A glutamate sits on a strand of the target, close to a methionine and a leucine, placing a negative charge beside a greasy patch. The target is a flavin reductase like domain-containing protein from Phycisphaerae, and the binder is a nanobody modelled over this patch and the neighboring helices.

Target sequence: MSQSEDQVVQSALGLFPSGLYLMTAAFDDQRGGMLVHSVQCCGTDPALLCIAARKGHQIDPLIRDSRSFALGVLGSGDRLIERRFRGKDAAPSNHAAVGDDDPFDAIETTSLVTGSPMIPRCKIWFDCEVMRRVDLEAELELFVGLVVGVLHDGQRVKIDPITDSLG

Starting nanobody: QVQLQESGGGLVQPGGSLRLSCAASGFEFDNFSMYWVRQAPEKGLEWVSTINQNGSNKYYKDSVKGRFTVSRDNAKNTLYLQMNSLKPEDAAQYYCAALGFDGDKLKLYRGQGTQVTVSS

Folding the sequences together gives this model.
Amino acid sequence: MSQSEDQVVQSALGLFPSGLYLMTAAFDDQRGGMLVHSVQCCGTDPALLCIAARKGHQIDPLIRDSRSFALGVLGSGDRLIERRFRGKDAAPSNHAAVGDDDPFDAIETTSLVTGSPMIPRCKIWFDCEVMRRVDLEAELELFVGLVVGVLHDGQRVKIDPITDSLG
Amino acid sequence: QVQLQESGGGLVQPGGSLRLSCAASGFEFDNFSMYWVRQAPEKGLEWVSTINQNGSNKYYKDSVKGRFTVSRDNAKNTLYLQMNSLKPEDAAQYYCAALGFDGDKLKLYRGQGTQVTVSS
Repeated sequence: MSQSEDQVVQSALGLFPSGLYLMTAAFDDQRGGMLVHSVQCCGTDPALLCIAARKGHQIDPLIRDSRSFALGVLGSGDRLIERRFRGKDAAPSNHAAVGDDDPFDAIETTSLVTGSPMIPRCKIWFDCEVMRRVDLEAELELFVGLVVGVLHDGQRVKIDPITDSLG
Repeated sequence: QVQLQESGGGLVQPGGSLRLSCAASGFEFDNFSMYWVRQAPEKGLEWVSTINQNGSNKYYKDSVKGRFTVSRDNAKNTLYLQMNSLKPEDAAQYYCAALGFDGDKLKLYRGQGTQVTVSS
């Protein structure tokens, strides 16, 4: 494939509708966050999300060990938050950033069910358990998350995915 | 064949303790989030506790927080619920349940239950 043809393919791939989201996790008093762009609701009962995320980020061991994450929807008013998490997409060796060990420093945070950090200034958060990870053997992997909580405009909802289904 | 077999229920006085067990077989236990639910007479099914696949996250209904502890032993395919400071309102049939992917399908399994009775 020529470089011109590769540029066409890459440009076309960039036209898929996408969003801006912050995927967070915490484990053993450490926490992290990663900007992600491809999120799809893939079930409503139970509530399921599918997230395409870049492999090798500093968050990866936190998600692995907690088997959980939170997902925040970033809007136009969240540019400062976006900038805090836009930076080196870390290979683990690059996370030794001097002076920036905690990207949540000086940012007000809360949690709901999983302990994954949420930033209440972002109005919509999904708190998820990892139900499945699919390695695509490429730069990305897929997560299937079961939604166990929602933070929406200050409303804190904990979701019981089980009793209605057992009914 | 999938099986979830609860045990450890019984009669206890208020303030007493019980430990429930749920032995699992027929599926990959480590791939499933596990749940305790209960049903009292003339009431609907009520969620009590959740523990995720590796035990890193444990969740409780507010009324049992601090009194109940959920745990799992994935080497033994067994789920536990330690119930302390039992109250009359805790009396119910207790069921374990499992939610997870079994192959490419999301599955929900439930046991037959064990009875917990709290009387003075």

Every structure here, and every gain, loss or unchanged result, is computed rather than measured. Numbering runs sequentially along each chain, not by an antibody scheme. Each trial mutates the baseline, the best nanobody so far.

What does G103Q+L108W do in CDR3? Gly103 hydrogen-bonds through its backbone to target Arg132, while Leu108 lies against the target's helical Ile162, Ser165 and Leu166. The pair is computed to be unfavorable and is dropped. No reliable pose emerges. Tryptophan may crowd the helix, or glutamine may restrict the loop.

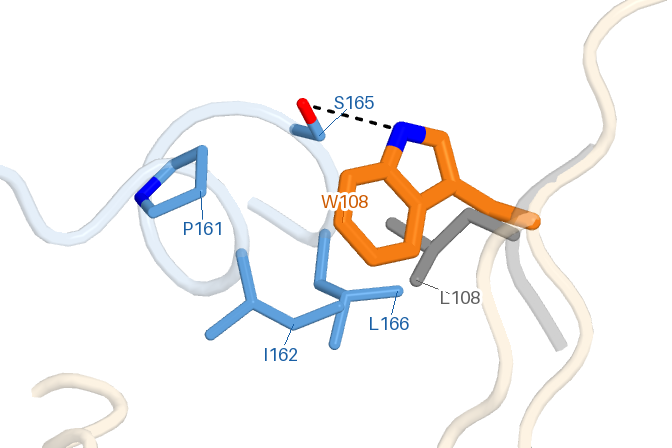
L108W near target Ile162, Ser165 and Leu166, with the old side chain gray, the new one orange and target residues blue. Only one of the repeated predictions is pictured each time, with dashes for its possible hydrogen bonds; a bond that most other predictions lack is treated as absent in the text.

How does G100N fare on its own? Gly100, in CDR3, only grazes target Met131. The result is a large predicted loss, and the nanobody cannot be placed with confidence. Since it makes so little contact, glycine probably matters for its small size or the backbone shapes it allows.

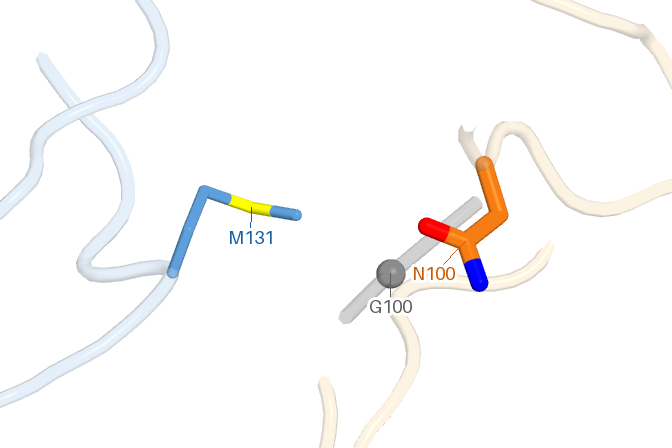
G100N laid onto the earlier design's pose, beside target Met131.

What follows from Y59L+D104E? Tyr59 of CDR2 rests on target Val113, Thr114 and Glu129 and hydrogen-bonds to that glutamate; Asp104 of CDR3 brushes target Arg132. These mutations are expected to hurt, and the pose becomes uncertain. Leucine lacks both the ring and the hydroxyl, a plausible cost, though D104E may contribute.

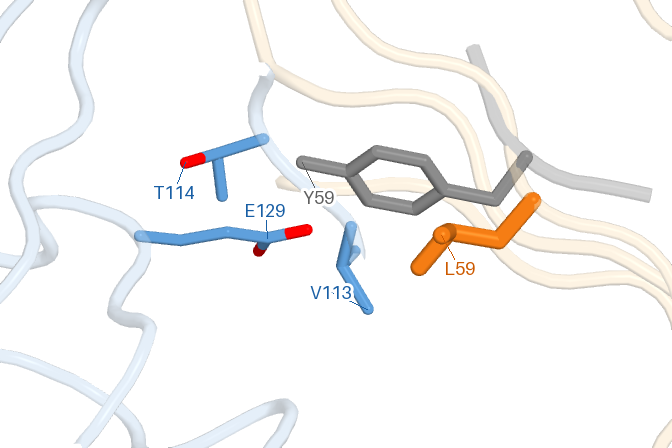
Y59L with target Val113, Thr114 and Glu129.

And N52F, in CDR2? Asn52 hydrogen-bonds to the backbone of target Ser66. The calculation finds essentially no change, so the baseline stays. Phe52 leans on target Thr114 and Glu129; elsewhere, binder Leu99 reaches target Ile162 and binder Ser56 stops packing against Ser66. The new packing seems to offset what is lost.

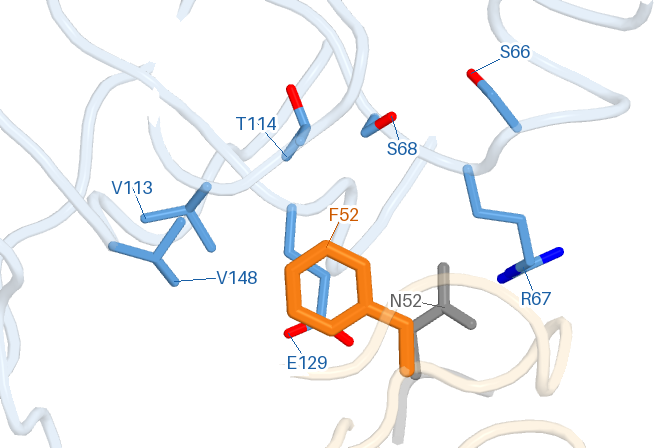
N52F among target Ser66, Thr114 and Glu129.

What is the effect of Y35H+S56N? Tyr35 of CDR1 touches target Pro161 and Ile162, and Ser56 of CDR2 sits against target Ser66, bonding to its backbone. The predicted effect is neutral, and neither mutation is kept. His35 retains Ile162, while Asn56 bonds to the backbone of target Asp65. Binder Ser33, Asn52 and Asn54 lose hydrogen bonds, suggesting that this polar network can rearrange at little cost.

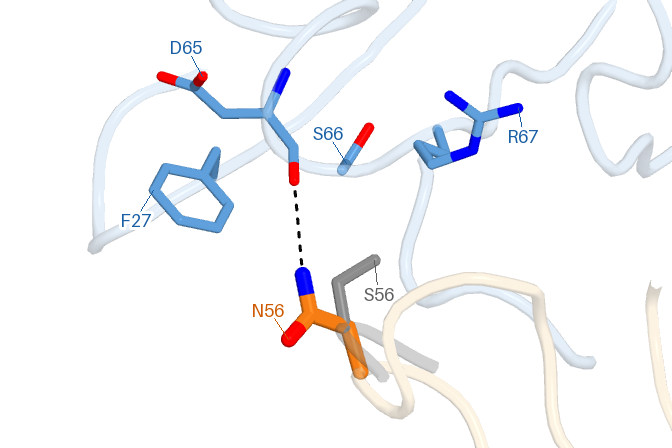
S56N beside target Asp65, Ser66 and Arg67.

What about the combination S56N+F101W? Ser56 bonds to target Ser66, and Phe101 of CDR3 nestles against target Met131, Arg132 and Val144. This pair is strongly disfavored by the calculation and yields no dependable pose. Because S56N is tolerated alongside Y35H, suspicion falls on the bulkier tryptophan, although it is not tested alone.

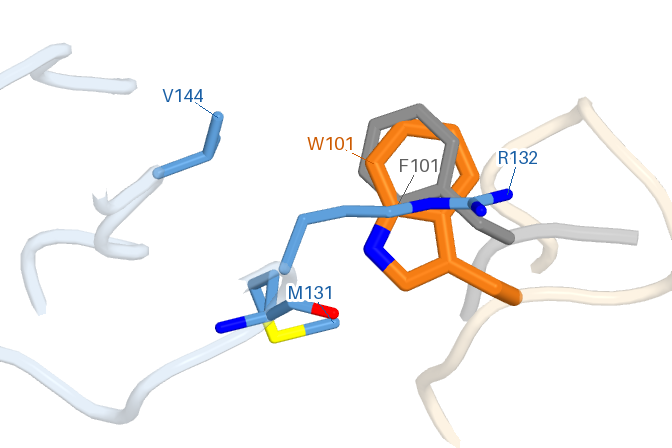
F101W with target Met131, Arg132 and Val144.

How does the design respond to S33K+L99I? Ser33 of CDR1 hydrogen-bonds to target Glu129, and Leu99 of CDR3 contacts target Met131 and Leu146. A large loss is predicted, with no trustworthy pose to explain it. Lysine could in principle pair with the glutamate, but it may fit poorly, or isoleucine's branch near the backbone may disturb CDR3.

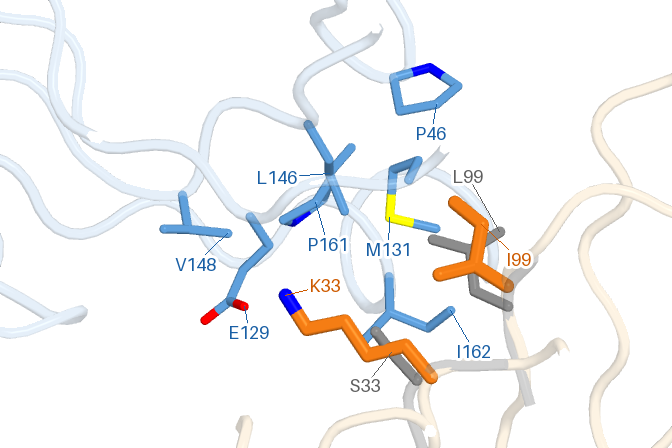
S33K+L99I near target Glu129, Met131 and Leu146.

Where does Y59N+G100Y lead? Tyr59 spans target Val113, Thr114 and Glu129, while Gly100 scarcely meets target Met131. The pair is computed to be unfavorable, and its placement is unresolved. Both positions appear in earlier losses, consistent with a need for tyrosine's reach, glycine's flexibility, or both.

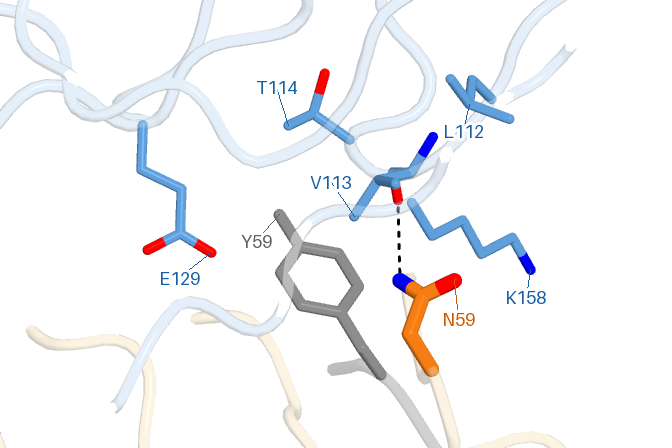
Y59N beside target Val113, Thr114 and Glu129.

What happens with S56A+F101L? Ser56 bonds to the backbone of target Ser66, and Phe101 covers target Met131, Arg132 and Val144. The mutations are expected to hurt badly, and no convincing pose remains. Both larger and smaller replacements for Phe101 now accompany large losses, hinting at a close fit, though position 56 changes each time too.

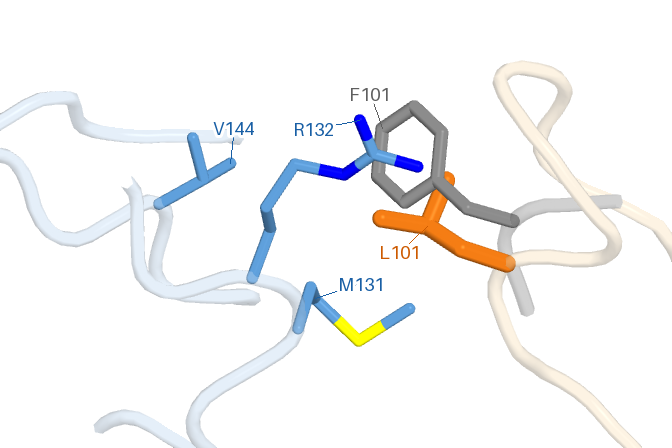
F101L with target Met131, Arg132 and Val144.

What does N57L do in CDR2? Asn57 hydrogen-bonds to target Ser68 and the backbone of target Ser66. It brings a predicted gain and becomes the baseline. Leu57 gives up those bonds to rest on target Thr114, which binder Tyr59 releases. Binder Leu99 picks up target Ile162, and binder Leu45 loses target Thr163. Nonpolar packing may be worth more here than hydrogen bonds that must compete with water.

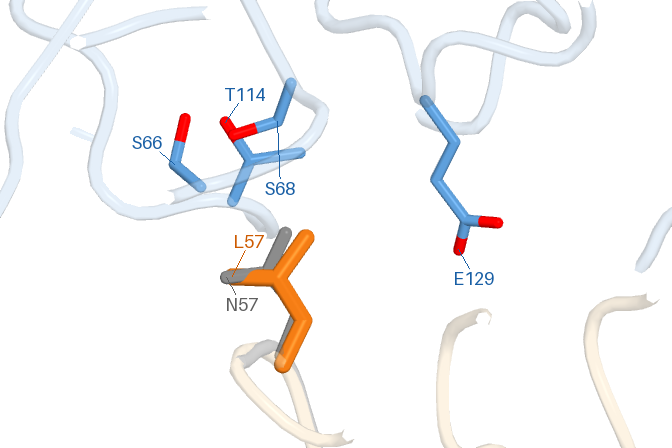
N57L among target Ser66, Ser68, Thr114 and Glu129.

How does L108E compare with this baseline? Leu108 lies along target Ile162, Ser165 and Leu166. The mutation is computed to be highly unfavorable, leaving the pose in doubt. A carboxylate probably pays heavily for shedding water against this largely hydrophobic helix. The earlier tryptophan variant suggests that shape may matter as well.

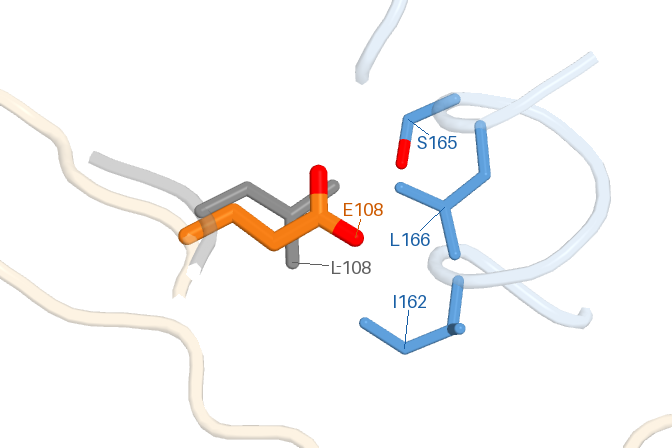
L108E beside target Ile162, Ser165 and Leu166.

What comes of N52H+L57R? Asn52 bonds to the backbone of target Ser66, and Leu57 touches target Thr114. The calculation strongly disfavors the pair and settles on no clear pose. Arginine may spoil the nonpolar contact, or histidine may suit its surroundings poorly; this trial cannot separate them.

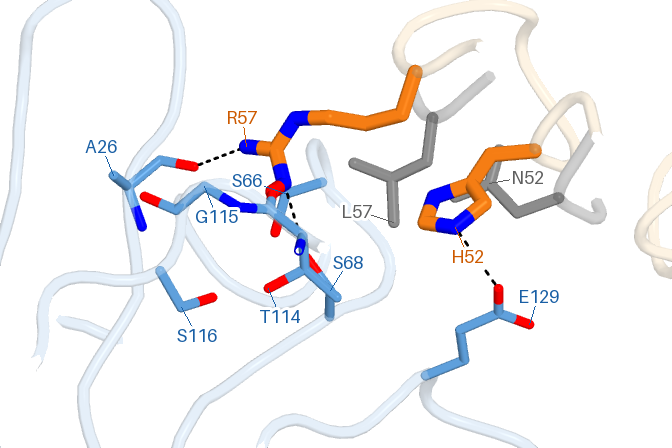
N52H+L57R near target Ser66, Thr114 and Glu129.

And if the pair is N52H+Q53L? Asn52 has its bond to target Ser66, while neighboring Gln53 lies against target Arg67 and hydrogen-bonds to it and to the backbone of target Val130. The predicted loss is large. His52 contacts target Glu129, but Leu53 hardly reaches Arg67 or Val130. Binder Asn54 also loses its bond to target Asp65, and binder Ser56 its packing on Ser66. CDR2 appears to loosen, perhaps because of the histidine shared with the previous trial.

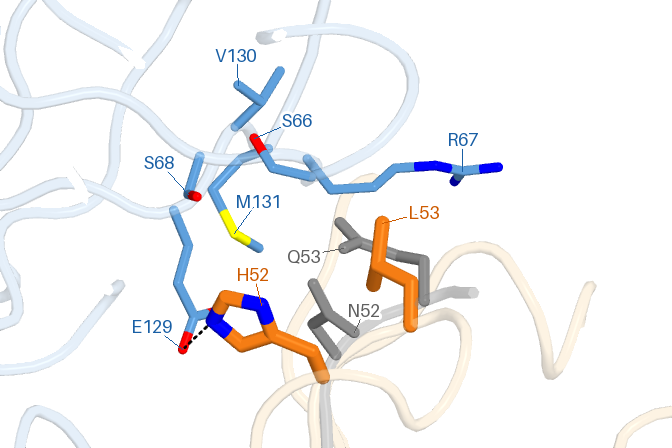
N52H+Q53L with target Ser66, Arg67, Glu129 and Val130.

What does E28T+S33R do in CDR1? Glu28 has no lasting target contact, and Ser33 hydrogen-bonds to target Glu129. The pair is favored by the calculation and joins the baseline. Arg33 forms a salt bridge with Glu129 and packs against it and target Leu146, while Thr28 stays unengaged. Binder Tyr35 loses target Pro161, and binder Asn52 its bond to target Ser66. Arginine's charge and long side chain are the likelier cause, though E28T may contribute. The loss with S33K+L99I cautions that a positive charge here is no guarantee.

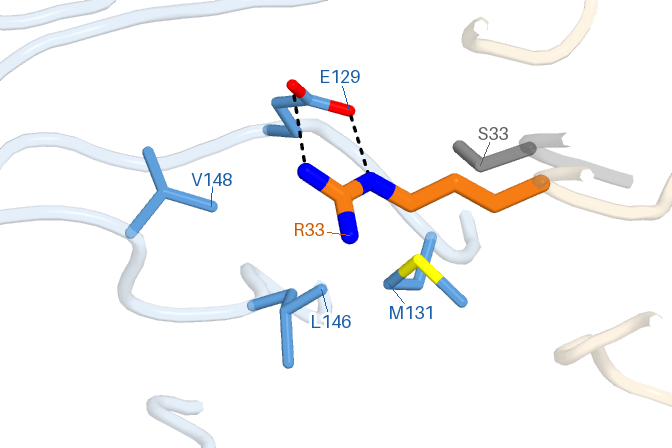
S33R among target Glu129, Met131, Leu146 and Val148.

How does D30S+Q53L fare? Asp30 of CDR1 makes no steady contact, and in this baseline Gln53 only rests against target Arg67, without its earlier hydrogen bonds. The mutations are expected to help, and both are kept. Leu53 contacts Arg67 and target Met131, which binder Leu99 releases; Ser30 finds no regular partner. Leucine may do better this time because glutamine has no bonds left to lose, or because N52H is absent. Removing the charge of Asp30 could also matter.

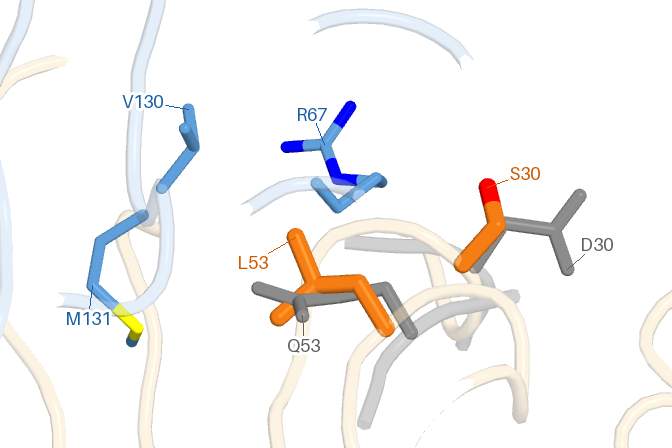
D30S+Q53L with target Arg67, Val130 and Met131.

Which design comes out best? It carries E28T+D30S+S33R+Q53L+N57L, a large predicted gain over the start, and its interface is modelled with moderate confidence.

Final nanobody: QVQLQESGGGLVQPGGSLRLSCAASGFTFSNFRMYWVRQAPEKGLEWVSTINLNGSLKYYKDSVKGRFTVSRDNAKNTLYLQMNSLKPEDAAQYYCAALGFDGDKLKLYRGQGTQVTVSS

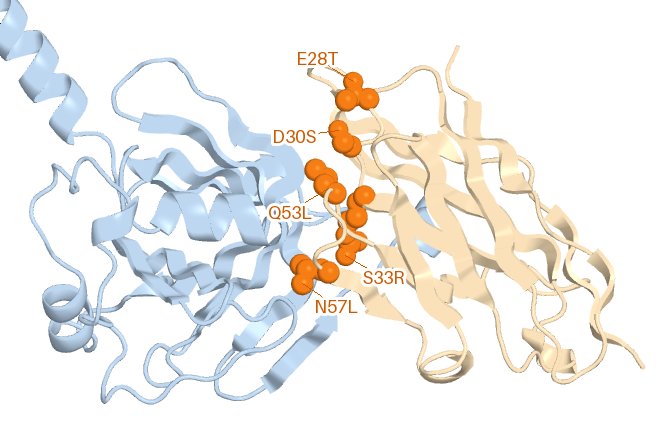
The final complex, with the target pale blue, the binder pale orange and side chains that differ from the start as orange spheres.

What does this target want from a binder? Around target Glu129, the predictions favor partners that combine polar bonding with packing: Arg33 for a salt bridge and Tyr59 for a hydrogen bond. Nearby they favor nonpolar side chains, with Leu57 on target Thr114, Phe101 on target Met131, Arg132 and Val144, and, depending on context, Leu53 on target Arg67 and Met131. Of the retained mutations, only N57L is tested alone.

The target helix bearing Ile162 and Leu166 calls for a hydrophobic surface, supplied by binder Leu108 with Tyr35, Val37, Leu45 and Ala97. Polar contacts complete the model: binder Asn54 and Ser56 bond to the target backbone, Trp47 and Thr50 to target Asp160, and Asp104 pairs with target Arg132.

The predictions argue most directly against replacing binder Gly100 or placing a negative charge at 108. Paired mutations also warn, less firmly, against resizing Phe101, shortening Tyr59 or putting histidine at 52, even though phenylalanine is tolerated there.